Editing a nanobody against coenzyme PQQ synthesis protein D

The target is coenzyme PQQ synthesis protein D from Nitrospirota, possibly just one domain of it. The binding site consists mostly of β-strands, with a few loop residues alongside. All structures and binding effects here are computed, and none is an experimental measurement.

Target sequence: MAADDFIVTLSNQEACMSHAVQVSKEDLMSLSLLVPKQRQDVHSTMLDWESVVLNLSTGRYYTLNPVGALIWNQCQGDRSLAEILESVCREFDVPADQAHRDLMELMRHLEEEGLLHIERR

Starting nanobody (VHH): QVQLVETGGGLVQPGGSLRLSCTASGFSSNAHFMTWYRQAPGKQRELVAVIFLAEDKTNYTDSVRGRFTISRDNTKNMVYLQMNSLKPEDTAVYYCNVGPNSSWGQGTQVTVSS

Folding the sequences together gives this model.
Amino acid sequence: MAADDFIVTLSNQEACMSHAVQVSKEDLMSLSLLVPKQRQDVHSTMLDWESVVLNLSTGRYYTLNPVGALIWNQCQGDRSLAEILESVCREFDVPADQAHRDLMELMRHLEEEGLLHIERR
Amino acid sequence: QVQLVETGGGLVQPGGSLRLSCTASGFSSNAHFMTWYRQAPGKQRELVAVIFLAEDKTNYTDSVRGRFTISRDNTKNMVYLQMNSLKPEDTAVYYCNVGPNSSWGQGTQVTVSS
């Protein structure tokens, strides 16, 4: 078996305008120090707003739903988790505290599977 | 149901070449990639090569890079693996896949031995 599914389970339909109030200034500062970057031995492609990610070292592949795909495609080493969180809340109608928790859970899973690393600045 | 049939395996001397073929049928056209994996006795199945269909972009595991070439023929629903400069370490059963898909074919045996 060469396939595993990772699906971000963020809720669908809440107004994003309230999210900034629900994430503390200290949390946003901490997120601004964390910069995720896809590993070089990983290949991915996007179709229909989902992504398929292949770990070339292990041969395992993963599917990401639209929220996960949006996050993944921004993990290029050129922006922080704070900036990525903002884009999630802009594009999807989710509470900011929920998006924050789900973003961090996704980052932990992707790093654990060897798909990216997170540099602290 | 995706059905996968691998052919083209055989016994070959080190330095030789083989061309594997894979026929995929029964899938509904939303394939994202085609792959070759291999499994040697007592080892886990490992990725050998992939072609990403939308980008027409290929990649390979390091141990075969420069020796193996994956290709496809969309008009015949075929995927190929050209294997050159074969080494004893390439001995394995080779499997194709068309993903996402959890079904496997029977594979084709490649044996590299003098």

Numbering is sequential along each chain, with no antibody scheme. Edits are always in the nanobody, and each variant is built on and compared with the best design so far, called the working design.

At the start, the nanobody's CDR1 lies against target L47, V52 and Y61, its CDR2 against H43, T45 and L54, and its CDR3 against Y61. Framework Y37 hydrogen-bonds to the backbone of target G59.

1. F33N and P100W. F33 in CDR1 rests on target V52 and Y61, and P100 in CDR3 also meets Y61. The variant ranks lower, and the model cannot place it reliably. Losing a hydrophobic ring could be responsible, as could the added bulk in CDR3.

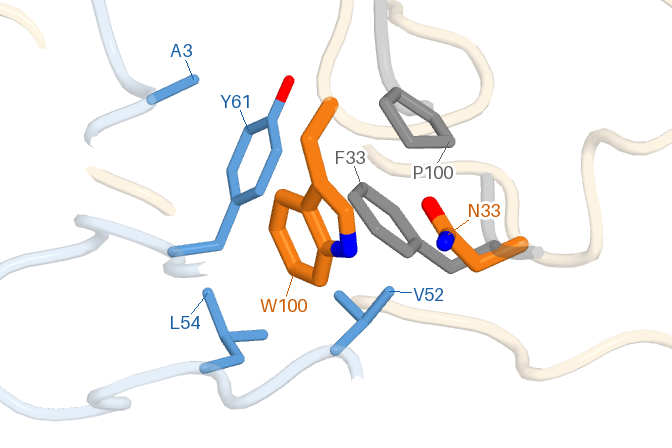
F33N and P100W overlaid on the earlier pose near target V52, L54 and Y61, with old side chains gray, new ones orange and target residues blue. Here and below, any dashes link polar atoms that lie close in one sampled model; a bond that most other predictions lack is treated as absent in the text.

2. A54V. The CDR2 alanine has no consistent contact with the target. Computed binding goes up, and this becomes the working design. Valine brushes target T45 and M46, while framework W104 gains a hydrogen bond to the backbone of target A3. The larger side chain may fill a little space at the edge of the site, though such light contact explains the gain only partly.

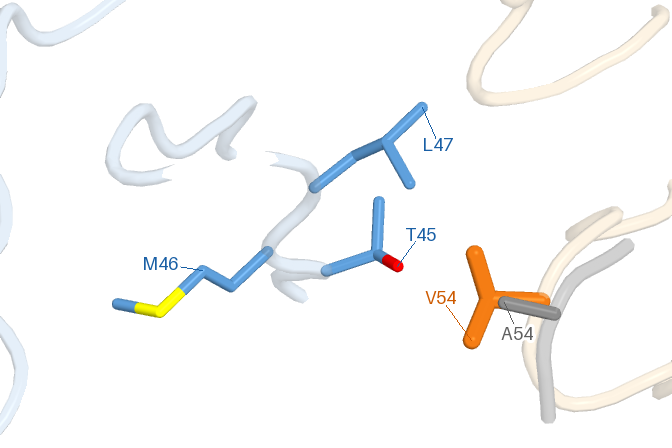
A54V beside target T45, M46 and L47.

3. F52M. This CDR2 phenylalanine sits against target H43 and L54. The variant is less likely to bind, by the model, and its pose is uncertain. Flexible methionine presumably fits here less well than the flat ring, so hydrophobicity alone seems insufficient.

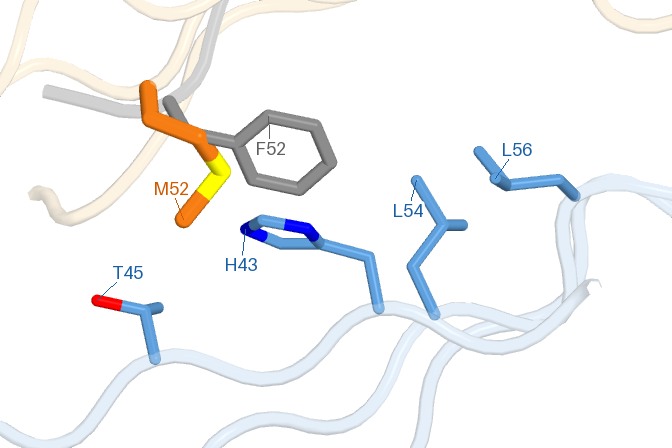
F52M overlaid on the earlier pose near target H43, T45 and L54.

4. E55Q and N97W. E55 in CDR2 hydrogen-bonds to target T45, and N97 in CDR3 grazes target Y61. The modelled interface deteriorates. Glutamine keeps the T45 bond and tryptophan settles against Y61. P100 gains a backbone hydrogen bond to Y61 but leaves target T63, and W104 loses its bond to target A3. Those losses may outweigh the gains.

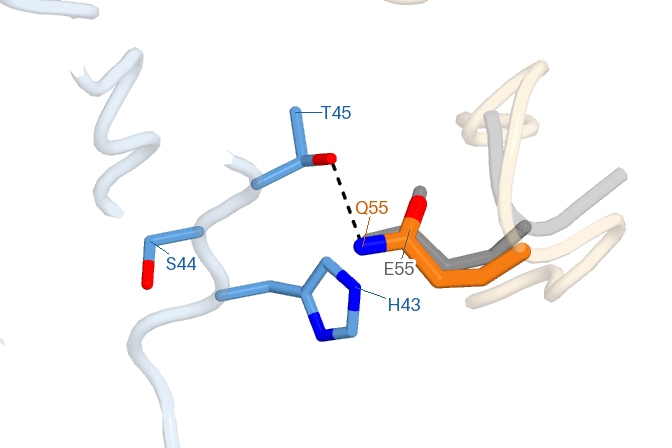
E55Q beside target H43, S44 and T45.

5. P100Y. In the working design, the proline contacts target V52 and T63. Computed binding drops sharply, and no dependable pose emerges. Proline is compact and restricts the backbone, so it probably both fits this spot and holds CDR3 in shape.

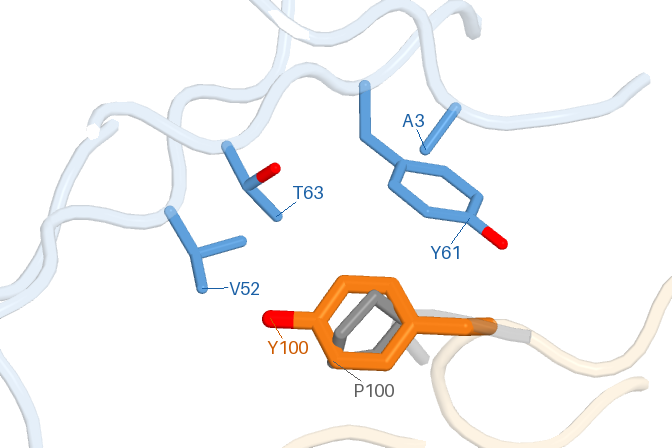
P100Y with target V52, Y61 and T63.

6. F52S and P100S. These edits replace the ring on target H43 and L54 and the proline on target V52 and T63. The variant ranks far lower, with its placement unresolved. Two small serines likely leave both patches poorly covered, but their effects cannot be separated.

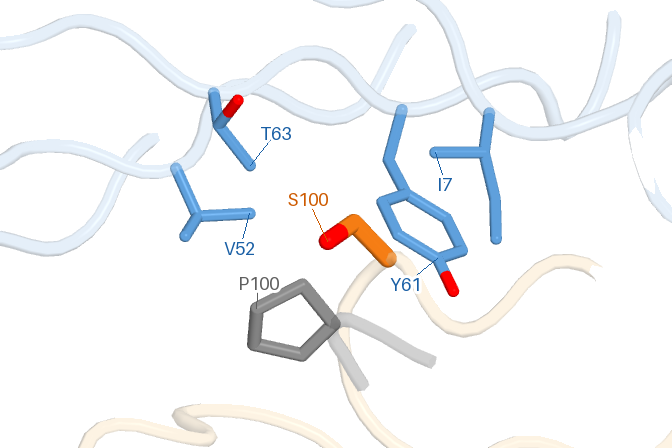
P100S overlaid on the earlier pose near target V52, Y61 and T63.

7. F33K and E55R. F33 covers target V52 and Y61, while E55 bonds to target T45. By the model, binding becomes much less likely, and the pose is unreliable. Lysine would bring charge onto a largely hydrophobic patch, and arginine cannot accept a hydrogen bond as glutamate does. Either could be costly.

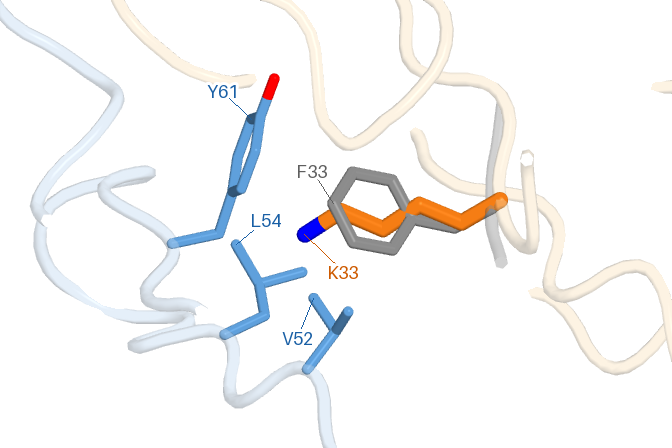
F33K overlaid on the earlier pose near target V52, L54 and Y61.

8. E55K and N97D. The old residues supply the bond to target T45 and a light touch on target Y61, respectively. This pair ranks lower. Aspartate hydrogen-bonds to Y61, but lysine finds no lasting partner. H32 now hydrogen-bonds to T45 instead of resting on it, F52 also reaches T45, and framework Y37 and R45 lose contact with target F6. The new bonds apparently fail to offset what is lost.

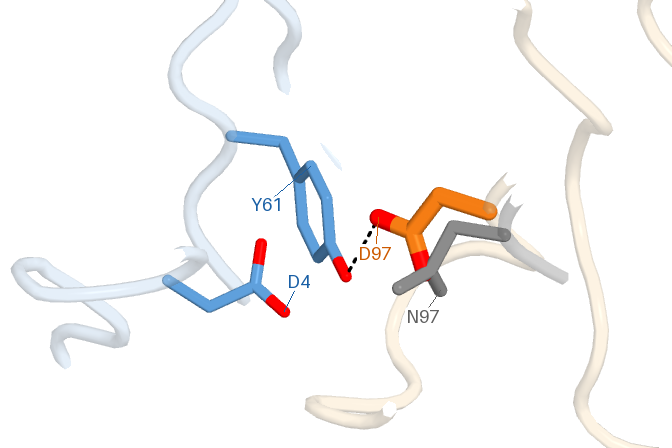
N97D with target D4 and Y61.

9. H32W and P100G. H32 in CDR1 nestles against target T45, L47 and V52, and P100 meets V52 and T63. The modelled interface deteriorates badly, leaving no trustworthy pose. Tryptophan may be too large for the histidine's place, and glycine gives up both the contact surface and the stiffness of proline.

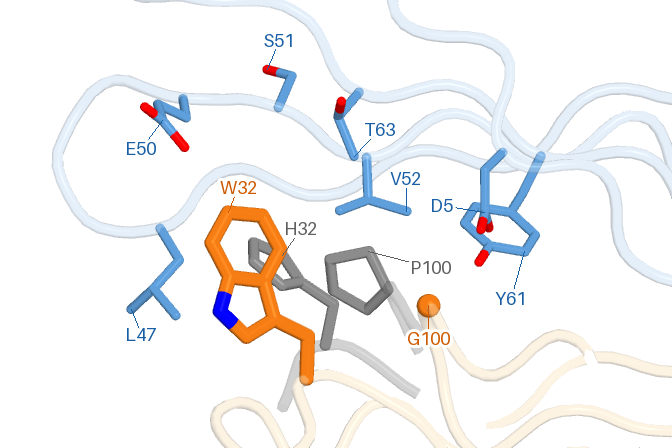
H32W and P100G with target L47, E50, V52, Y61 and T63.

10. F33W. The phenylalanine lies on target V52 and Y61. Computed binding goes down. Tryptophan keeps both contacts and adds target L54, so the contacts do not explain the decline. The larger ring may simply fit less comfortably.

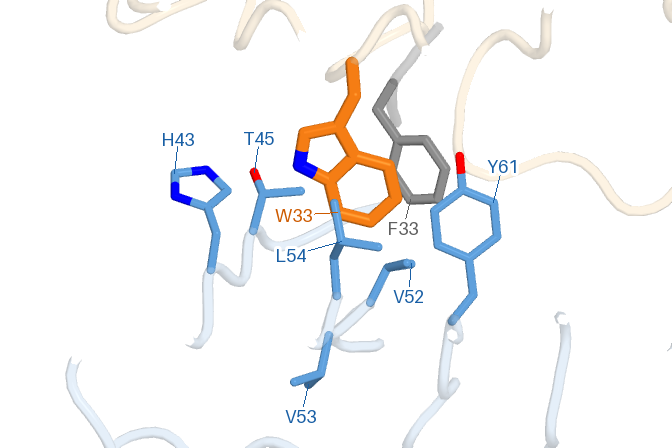
F33W among target V52, L54 and Y61.

11. H32Y and E55N. H32 touches target T45, L47 and V52, and E55 hydrogen-bonds to T45. The model rates this variant less likely to bind and cannot settle on a pose. Tyrosine could crowd the site, or the shorter asparagine could fall short of T45.

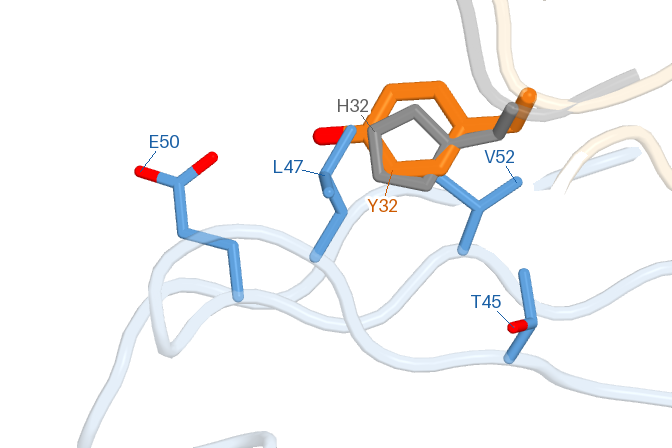
H32Y with target T45, L47, E50 and V52.

12. N30R and E55K. N30 in CDR1 only skims target L47 and D48, while E55 holds its bond to target T45. The variant ranks lower, and its position on the target is unclear. Arginine might seem suited to the nearby acidic residues, but any benefit fails to show alongside the charge reversal at 55.

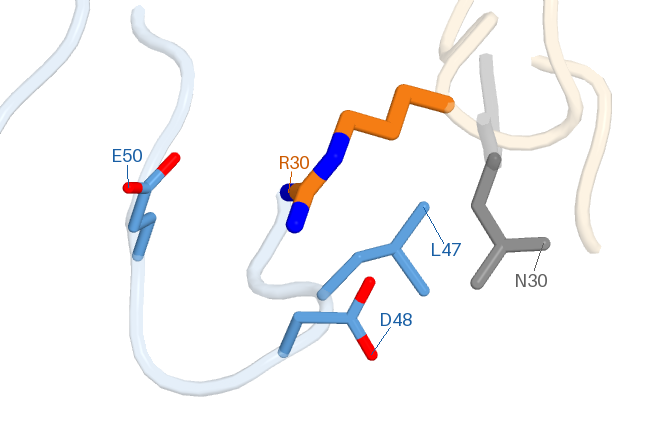
N30R near target L47, D48 and E50.

13. F52M and P100D. F52 leans on target H43 and L54, and P100 on target V52 and T63. Computed binding falls steeply, without a credible pose. F52M alone produces a smaller drop, which suggests that aspartate adds a penalty, perhaps by loosening the loop and putting charge beside V52.

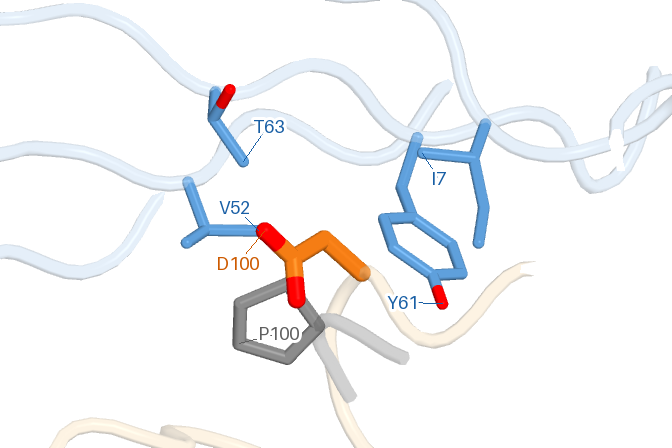
P100D overlaid on the earlier pose near target V52, Y61 and T63.

14. H32N and F52N. The two rings together cover target H43, T45, L47, V52 and L54. The variant ranks much lower and cannot be placed with confidence. Shrinking both at once may remove too much contact surface, though neither edit is tested alone.

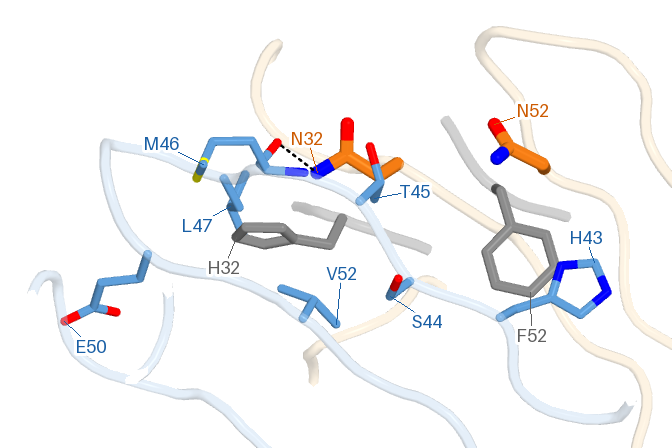
H32N and F52N with target H43, T45, L47 and V52.

15. V54S and E55L. V54 lightly touches target T45 and M46, and its neighbour E55 bonds to T45. The modelled interface gets worse, and the pose is doubtful. Serine offers less nonpolar surface than valine, and a leucine side chain cannot hydrogen-bond, so both may loosen CDR2's hold.

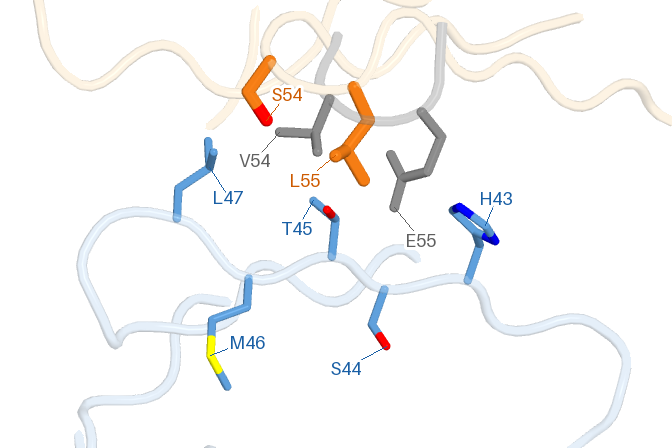
V54S and E55L near target S44, T45 and M46.

16. N30L and F33Q. N30 sits at the fringe of target L47 and D48, and F33 on target V52 and Y61. The variant is far less likely to bind, by the model, and has no well-defined pose. As with asparagine and lysine, a polar residue at 33 probably suits this patch poorly, although all three come with a second edit.

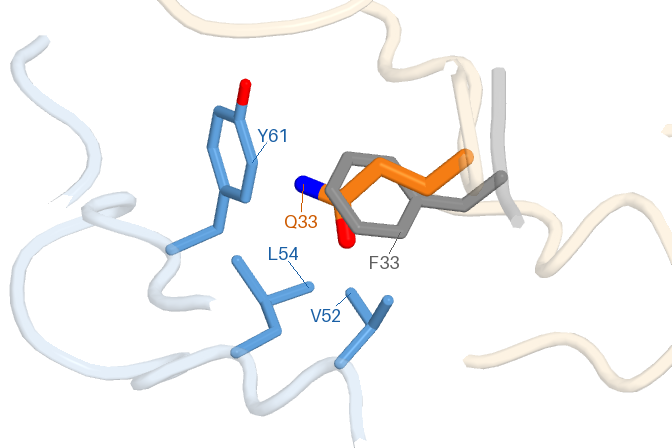
F33Q with target V52, L54 and Y61.

17. F52D and G99L. F52 contacts target H43 and L54, while G99 in CDR3 hardly reaches target Y61. Computed binding rises substantially, making this the working design. Aspartate lies against target H43 and T45 and hydrogen-bonds to both, and leucine rests on Y61. F33 shifts off Y61 toward target H43 and S44, and H32 gains a bond to the backbone of target E50. E55 loses its T45 bond, and framework L47 leaves target G59.

    A short carboxylate plausibly suits the histidine and threonine, both potential hydrogen-bond donors, while leucine takes over covering the tyrosine. Neither edit can claim the gain alone.

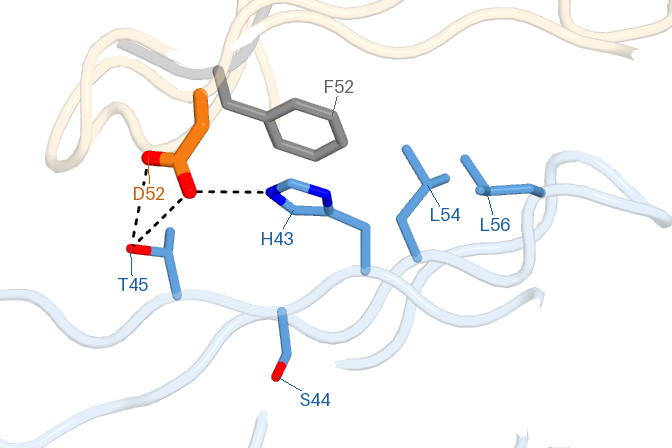
F52D with target H43, S44, T45 and L54.

18. V50P and K57Y. In CDR2, V50 touches target L54, and K57 by now has no stable target contact. The variant ranks higher and becomes the working design. Proline keeps the L54 contact, tyrosine lies against target H43, and framework L47 regains target G59. D52 rests less closely on H43 but keeps its hydrogen bond. Tyrosine may offer the histidine a better surface than flexible lysine does, though proline could contribute too.

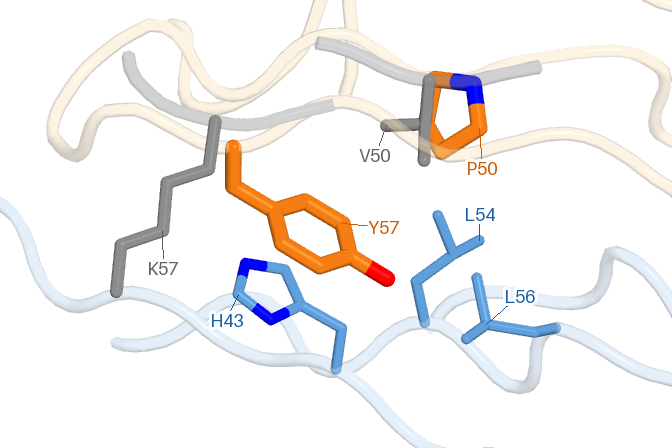
V50P and K57Y with target H43, L54 and L56.

The best design overall is variant 18, which carries V50P, F52D, A54V, K57Y and G99L. It ranks far above the start, and its predicted interface is confident.

Final nanobody: QVQLVETGGGLVQPGGSLRLSCTASGFSSNAHFMTWYRQAPGKQRELVAPIDLVEDYTNYTDSVRGRFTISRDNTKNMVYLQMNSLKPEDTAVYYCNVLPNSSWGQGTQVTVSS

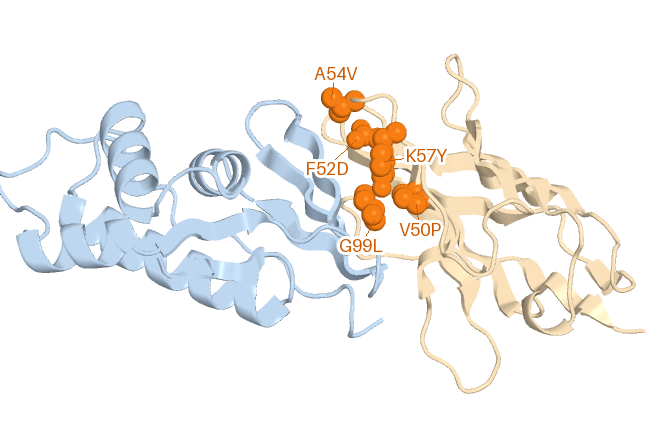
The final complex, with the target pale blue, the nanobody pale orange and side chains that differ from the start as orange spheres.

The predictions favor a binder that meets the target's polar H43 and T45 with hydrogen bonds and covers V52, L54 and Y61 with modestly sized hydrophobic groups. On the polar side, that means a short acceptor at nanobody position 52, here aspartate, flanked by valine at 54 and an aromatic ring at 57. On the hydrophobic side, it means phenylalanine at 33, proline at 100 and leucine at 99, with compact P50 against target L54. The support for D52 and L99, and for P50 and Y57, comes only from paired edits.

Nanobody H32 is worth keeping for its fit along target T45 to L47 and E50 to V52. So are the hydrogen bonds from N30 to target E50, Y37 to the target G59 backbone, and the N101 backbone to target Y61.

The model disfavors tryptophan at 33, methionine at 52 and tyrosine at 100, each tested singly. Every other variant that replaces H32, F33, E55 or P100 also ranks lower, but those edits come in pairs, and E55's bond to target T45 proves dispensable once D52 bonds there. Avoid adding bulk just to gain contacts, since a larger ring can touch more of this target and still lower computed binding.